Interviewer: The target is a DUF1877 domain-containing protein from Burkholderiaceae: MSVYFVACKGLKKFEGVVDADFRSAHFDNDAVEVDGNAKQPNFADGLEVGSTYMYEEDAWFGFGTEGVLNENLNKLAGFVGYDWQMPGADDPGPFRELFRWGGKGTIGPVVSAKLVADFNEWDQRAIALEDQDFYEFYRHIRSMFEFAMKNGCVFLRCS

The starting minibinder is: DLEEIEKEIEEIFEKIQEKPNDEDSDEKIKEIKREIFELFSKDGFFGYMRIKRDEEGNKVLMVEMPGGKIFEIPIR

Backbone model:
Amino acid sequence: MSVYFVACKGLKKFEGVVDADFRSAHFDNDAVEVDGNAKQPNFADGLEVGSTYMYEEDAWFGFGTEGVLNENLNKLAGFVGYDWQMPGADDPGPFRELFRWGGKGTIGPVVSAKLVADFNEWDQRAIALEDQDFYEFYRHIRSMFEFAMKNGCVFLRCS
Amino acid sequence: DLEEIEKEIEEIFEKIQEKPNDEDSDEKIKEIKREIFELFSKDGFFGYMRIKRDEEGNKVLMVEMPGGKIFEIPIR
């Protein structure tokens, strides 16, 4: 199973009819439907859940296989002390939206910008680990959210 | 085997661009992106791709591989 992420920028709400012909022509090309995350309703902040948006540009981001992606997310969690088994309800630590996301629902521009700020704040500590493969991941995933903070979003695809 | 991957990307692009001119260019672009991404996923590479425009306004598919190597492939 391979996974990739789509980052979109320049979102503009579509007010027309979204029927099967529209979906066939525009989804995976220049339109996206914002999907909610029931456990984390704020992840789509900046956008309307259930609405369709046209976008100016997307970028598809790959992080290797699902196993490689998960390995690097686990390294990031360990790096900042996040416990997958005991996520506190009000745990304010860095990257929490990413760890809690699980690829479910759309991340909007507000959370994208917050995540970029987290990546920027922790960058020197990440460099200090001297783990070149992990730091490549760190920069790569940051660039994805940098793309999406520009009035955009991120969502998961499986192929 | 970055050189092998580069060759495969070029082959995907040439194959899809040879389709009749009456094909929707947006559909061709979707197919190119999907095939290239399946190639990345199969080989476990970090990378991204996006559509951008060159200085003359022509569409270009930009593909970035690990290590920062970039391919730009014109779209017609």

Designer: Every structure and binding outcome here is computed, not measured.

Interviewer: Do the binder mutations p.Lys30Asn, p.Phe37Met and p.Phe46His cost us any binding?

Designer: No, predicted binding holds about level, so the starting design remains the parent sequence. Asn30 keeps lysine's hydrogen bond to the target's Phe27 backbone but loses the one to Ser24. Met37 still rests on target Tyr4 and Trp60. His46 touches target Phe61 and Phe63, giving up Val68, Glu136 and Phe137.

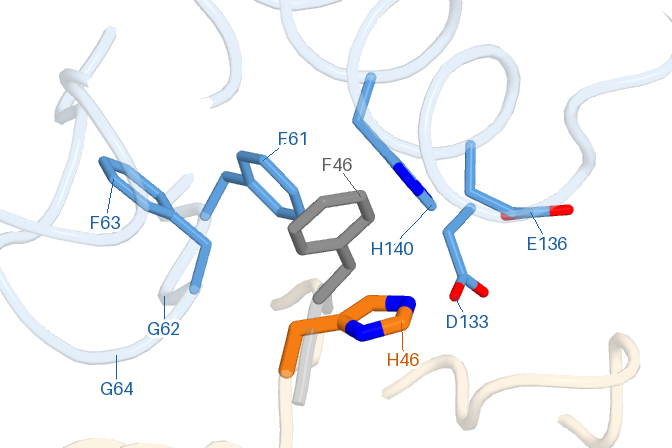
Binder p.Phe46His near target Phe61 and Phe63, with old side chains gray, new ones orange and target residues blue. Each close-up shows one of several predicted models, with close polar atoms joined by dashes; some don't hold up in repeat predictions, and the text doesn't count them.

Interviewer: What do p.Lys30Glu, p.Met49Leu and p.Arg50Leu do to affinity?

Designer: They reduce predicted affinity, and we keep the parent. No reliable pose emerges. Leucine cannot reproduce Arg50's salt bridge to target Glu57, and Glu30 might repel target Asp28, but neither explanation is isolated.

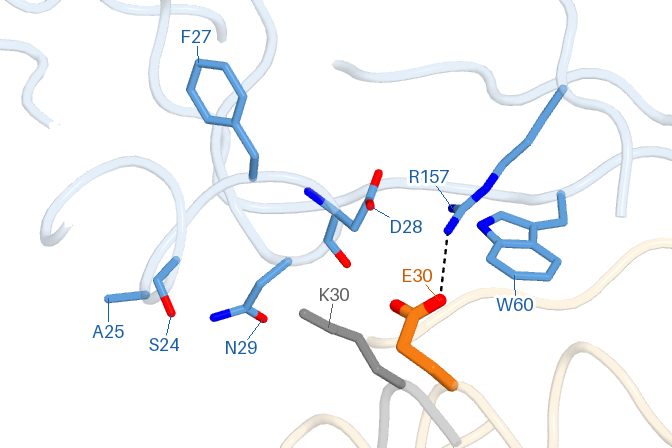
Binder p.Lys30Glu near target Phe27, Asp28 and Asn29.

Interviewer: Is the design with p.Phe37Leu and p.Gly47Val stronger or weaker than its parent?

Designer: Much stronger in the predictions, and it becomes the parent sequence. Leu37, on the binder's second helix, keeps target Tyr4 and Trp60 but leaves Gly62. Val47, on its first strand, preserves the backbone hydrogen bond to Gly62 and now packs there too. Valine suits strands and may fill room the phenylalanine vacates. Binder Glu38 also gains a hydrogen bond to target Ser159.

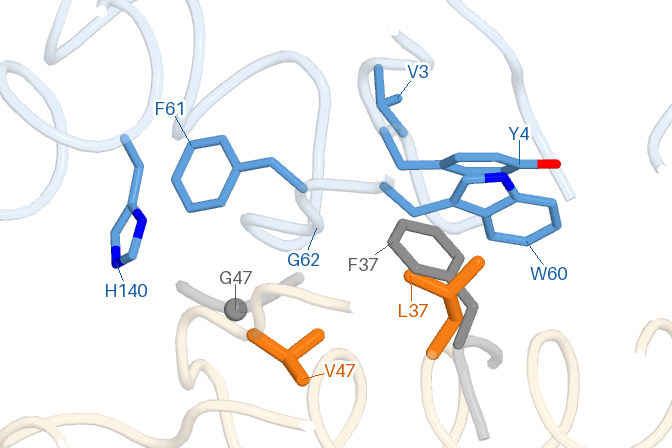
Binder p.Phe37Leu and p.Gly47Val near target Tyr4, Trp60 and Gly62.

Interviewer: Is there a binding penalty for p.Glu38Gln?

Designer: Yes, predicted binding falls, so Glu38 stays. Glutamine loses the hydrogen bond to target Ser159 and finds no lasting replacement. The charged carboxylate may be a better partner there than a neutral amide.

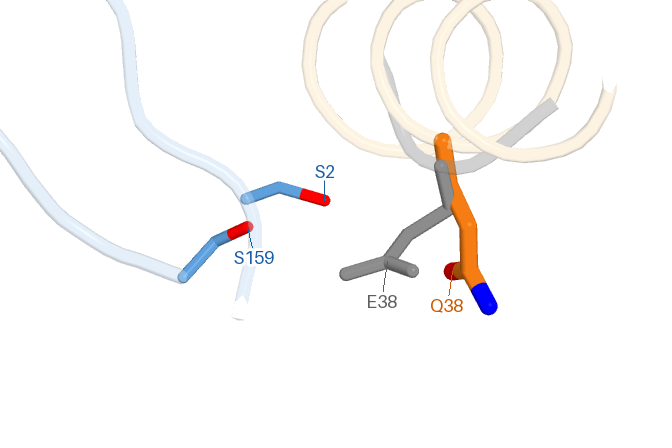
Binder p.Glu38Gln near target Ser2 and Ser159.

Interviewer: How does p.Lys30Leu affect affinity?

Designer: It raises predicted affinity and joins the parent sequence. Lysine's hydrogen bonds to the target's Ser24 and Phe27 backbone go, as does binder Asp26's to target Asn29. Leucine keeps contact with target Asp28 and reaches Trp60, which binder Arg34 now touches too. Covering that aromatic ring plausibly outweighs the lost polar contacts.

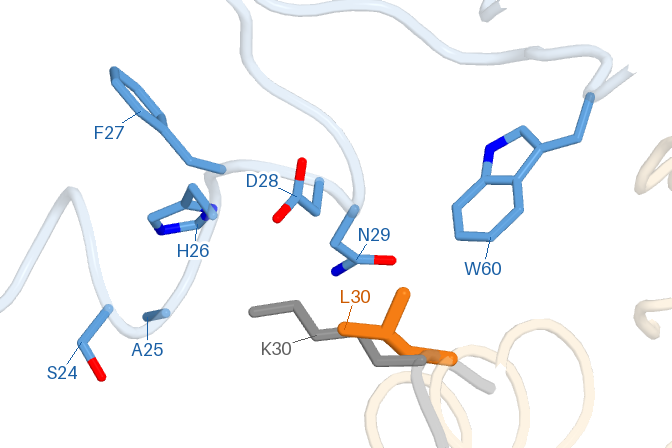
Binder p.Lys30Leu near target Phe27, Asp28 and Trp60.

Interviewer: Do p.Glu38Thr, p.Phe46Val, p.Ile51Leu and p.Glu64Val make a stronger binder or a weaker one?

Designer: A far weaker one by prediction, with no trustworthy pose, so none is kept. In the parent, Phe46 lies against a largely hydrophobic target patch including Phe61, Phe63 and Phe137, while Glu64, on the second strand, pairs with target Arg139. Valine shortens the former and removes the latter's charge. Positions 38 and 51 only graze the target, but the blame cannot be divided.

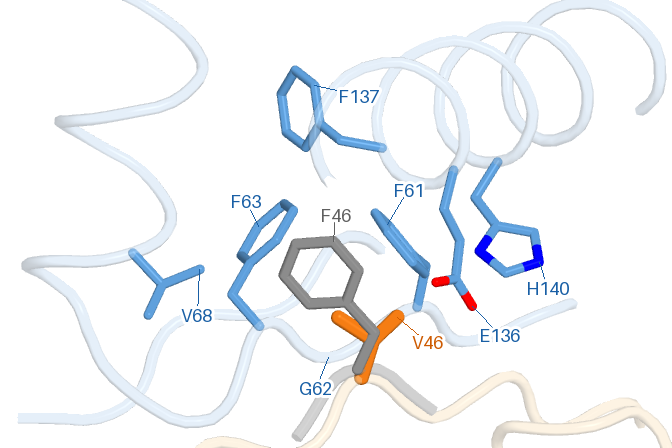
Binder p.Phe46Val near target Phe61, Phe63 and Phe137.

Interviewer: Do we give up binding with p.Leu30Gln and p.Lys33Thr?

Designer: Yes, modelled binding drops, and the parent stands. Polar Gln30 leaves target Trp60. Thr33 still touches that ring but cannot form lysine's salt bridge with target Asp58. Binder Arg34 also loses target Asp28 and Trp60, suggesting that this stretch of helix sits less snugly.

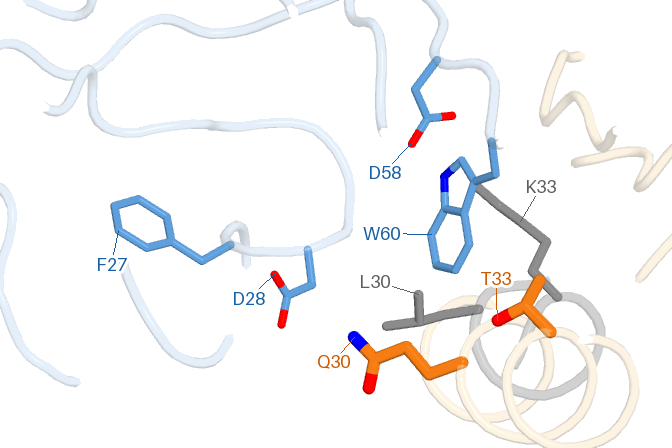
Binder p.Leu30Gln and p.Lys33Thr near target Asp28, Asp58 and Trp60.

Interviewer: What happens to affinity with p.Leu30Lys, p.Leu37Met, p.Phe45Tyr and p.Val47Ile?

Designer: It is predicted to fall, so these are dropped. Lys30 recovers its hydrogen bonds to the target backbone, but both it and binder Arg34 lose target Trp60. Met37 and Ile47 add packing on target Gly62, which Tyr45 only brushes, as phenylalanine does. The result fits the earlier preference for Leu30, though the other mutations may contribute.

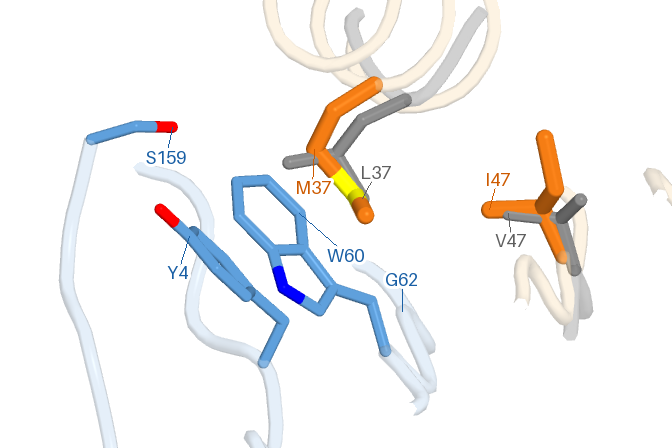
Binder p.Leu37Met and p.Val47Ile near target Tyr4, Trp60 and Gly62.

Interviewer: Which describes p.Glu38Gln with p.Glu64Ala, stronger than the parent or weaker?

Designer: Weaker, as computed, and neither is retained. Ala64 loses the salt bridge to target Arg139 and the packing on His140, and relief from the like-charged target Glu136 apparently does not compensate. Position 38 has little contact either way here, but glutamine there is already unfavorable alone in an earlier parent.

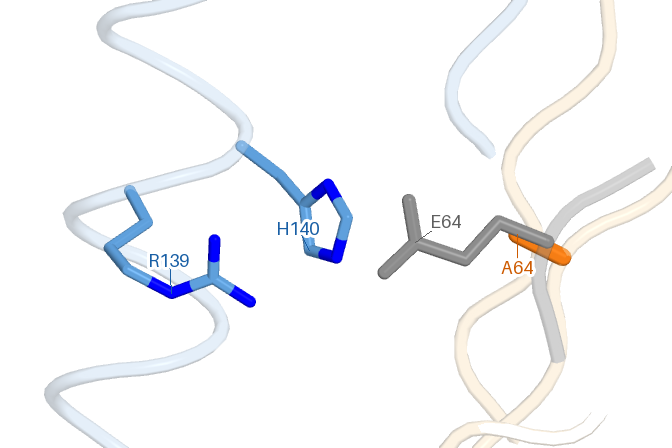
Binder p.Glu64Ala near target Arg139 and His140.

Interviewer: Do p.Leu37Met, p.Phe46Met and p.Met49Tyr cost any binding?

Designer: Yes, the model expects a loss, so the parent is unchanged. Met37 additionally reaches target Ser159, Met46 keeps most of phenylalanine's contacts, and Tyr49 adds target Tyr4 while retaining its backbone bond to Trp60. However, binder Leu30 loses Trp60, and Arg34 loses its salt bridge to target Asp28. Bulk at position 49 may crowd the helix.

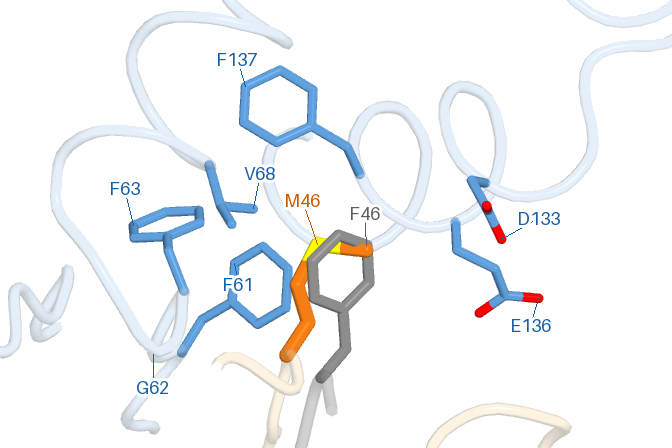
Binder p.Phe46Met near target Phe61, Phe63 and Phe137.

Interviewer: What do p.Leu30Pro, p.Lys33Leu, p.Met49Phe and p.Glu64Arg do to affinity?

Designer: They sharply reduce predicted affinity and are discarded. With no dependable pose, I can only infer why. Proline can disrupt the helix, Leu33 cannot pair with target Asp58, Phe49 adds bulk by target Trp60, and Arg64 puts a positive charge near target Arg139.

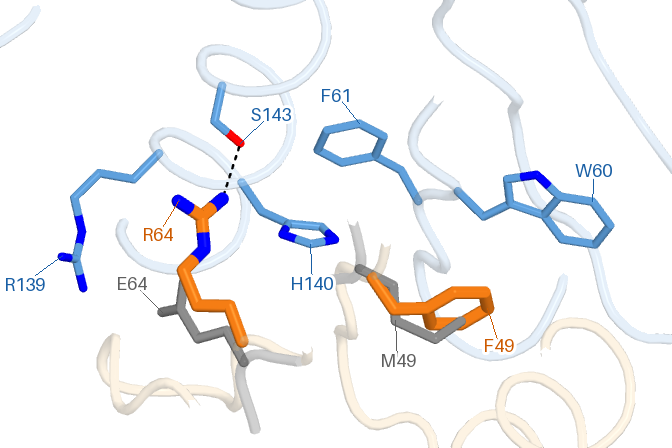
Binder p.Met49Phe and p.Glu64Arg near target Trp60, Arg139 and His140.

Interviewer: Is the design carrying p.Leu30Phe, p.Glu38Arg and p.Phe46Tyr stronger or weaker?

Designer: Weaker in the model, so we keep the parent. Phe30 touches the same target residues as leucine, and Arg38 finds no stable partner. Tyr46 trades contact with target Val68 for a hydrogen bond to Asn72. Binder Arg34 again loses its salt bridge to target Asp28, which may matter, but the contacts give no clear cause.

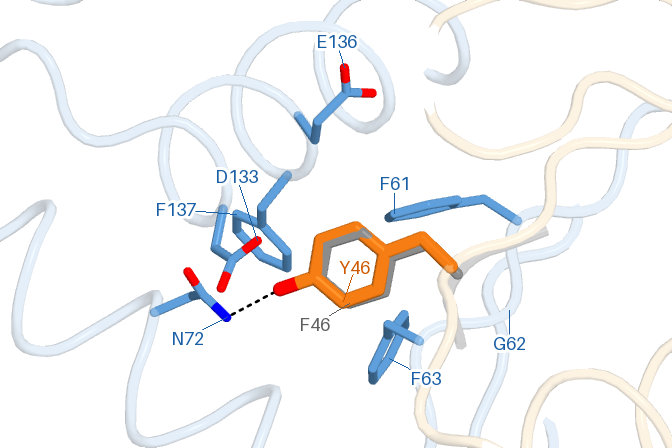
Binder p.Phe46Tyr near target Phe63, Asn72 and Phe137.

Interviewer: Does binding suffer with p.Asp26Arg, p.Phe46Glu, p.Lys52Thr and p.Arg53Lys?

Designer: No, predicted binding improves, giving a new parent sequence. Arg26 forms a salt bridge with target Asp30. Positions 52 and 53, previously without lasting contacts, now engage: Thr52 rests on target Phe147, and Lys53 pairs with Glu56 and hydrogen-bonds to Glu57. Binder Tyr48 gains a hydrogen bond to target Ser143, and Ile51 a backbone one to Asp58. Glu46 keeps target Phe61 and Phe63 but sits near the like-charged Glu136, so it may simply be tolerated amid the other gains.

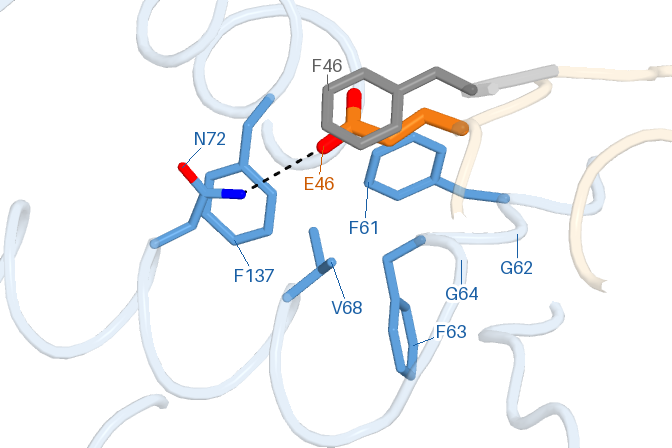
Binder p.Phe46Glu near target Phe61, Phe63 and Phe137.

Interviewer: How does affinity respond to p.Ile51Val?

Designer: Predicted affinity hardly moves, and the parent stays. Valine loses the packing on target Asp58, and binder Lys53 loses target Glu57. The backbone hydrogen bond to Asp58 survives, and may be this position's main contribution.

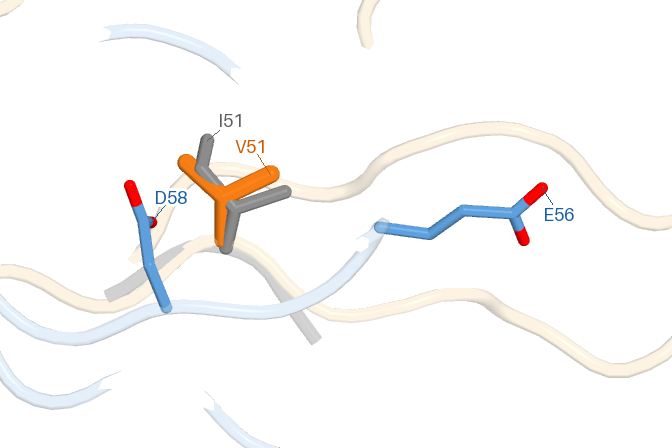
Binder p.Ile51Val near target Glu56 and Asp58.

Interviewer: Do p.Arg26Ser, p.Arg34Met and p.Gly67Lys give a stronger design or a weaker one?

Designer: Neither; it is predicted to bind about equally, and is not carried forward. Ser26 exchanges the salt bridge to target Asp30 for a backbone hydrogen bond with Asn29. Met34 loses the one to target Asp28 but still covers Trp60. Lys67, in a loop, loses glycine's backbone bond to target Glu136. Those salt bridges therefore look dispensable in this setting.

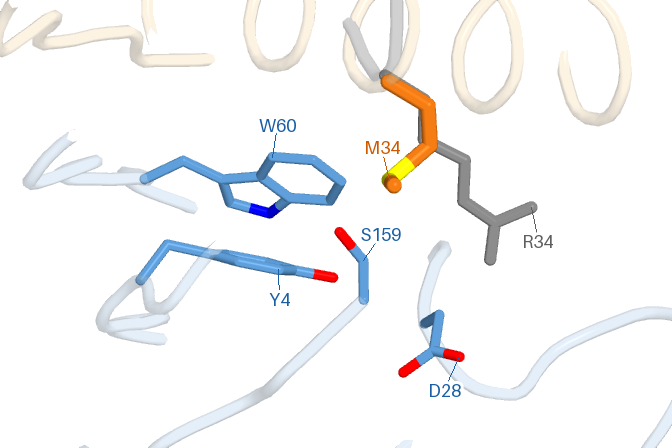
Binder p.Arg34Met near target Asp28 and Trp60.

Interviewer: Does p.Ile75Leu carry a binding cost?

Designer: Yes, computed binding declines, so Ile75 stays. Neither side chain at this position near the binder's end holds a target contact. Binder Ile51 stops packing on target Asp58, but that is harmless with p.Ile51Val, so the contacts do not explain the result.

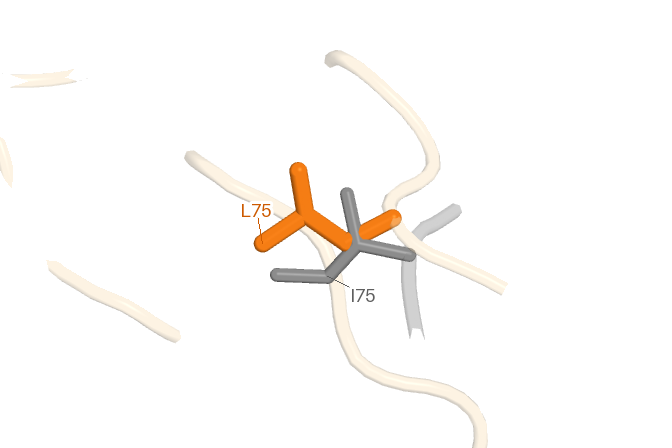
Binder p.Ile75Leu, with the old binder overlaid on the new pose and no target residue close enough to draw.

Interviewer: What do p.Ser41Val, p.Ile51Val and p.Ile73Val do to affinity?

Designer: They raise predicted affinity and are all kept. Serine at 41 touches target Gly64, while valine covers Gly62 as well, plausibly fitting the flat surface that glycines leave. Val51 retains the backbone bond to target Asp58, and position 73 stays clear of the target. Since p.Ile51Val alone changes little, Val41 is a tempting explanation, but it is not isolated.

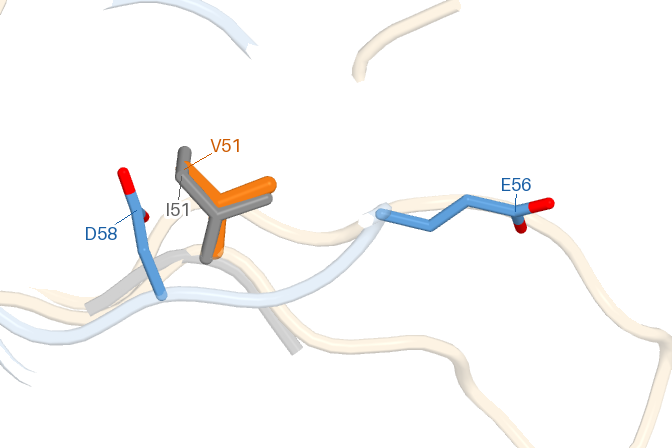
Binder p.Ile51Val near target Glu56 and Asp58.

Interviewer: Which design is best overall?

Designer: That one, with a confidently modelled interface and far better predicted binding than the start: DLEEIEKEIEEIFEKIQEKPNDEDSREKILEIKREILELFVKDGFEVYMRVTKDEEGNKVLMVEMPGGKIFEVPIR

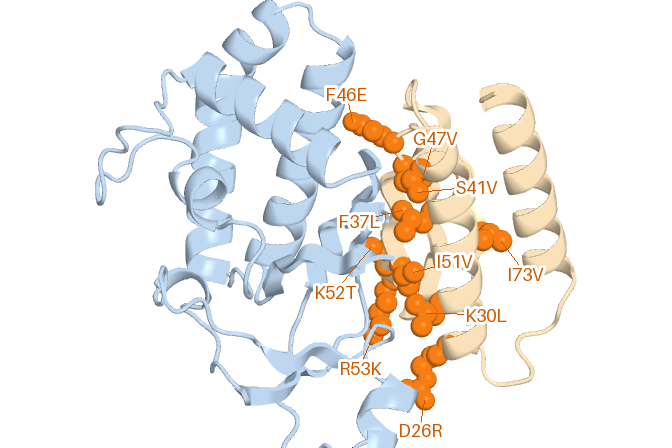
The final complex, with the target pale blue, the binder pale orange and side chains differing from the start as orange spheres.

Interviewer: What does this target want from a binder?

Designer: The predictions favor a strand paired with the target's own, with binder Val47, Met49 and Val51 making backbone bonds to target Gly62, Trp60 and Asp58. Alongside it, binder Tyr48 offers a ring to target Phe61 and His140 and a hydroxyl to Ser143, while Arg50 and Thr52 cover Phe147.

On the helix, they favor moderate-sized aliphatic side chains: binder Leu30 and Leu37 around target Trp60, and Val41 over Gly62 and Gly64. Complementary charges surround this core, with binder Lys33 and Lys53 facing target Asp58 and Glu56, and binder Glu64 facing target Arg139. Binder positions 26, 34 and 46 appear more forgiving.

They argue against trading binder Leu30 for a polar residue, and against p.Glu38Gln or p.Ile75Leu. Aromatics at 49 and replacements of Lys33 or Glu64 also look best avoided, although those warnings rest on designs with several mutations.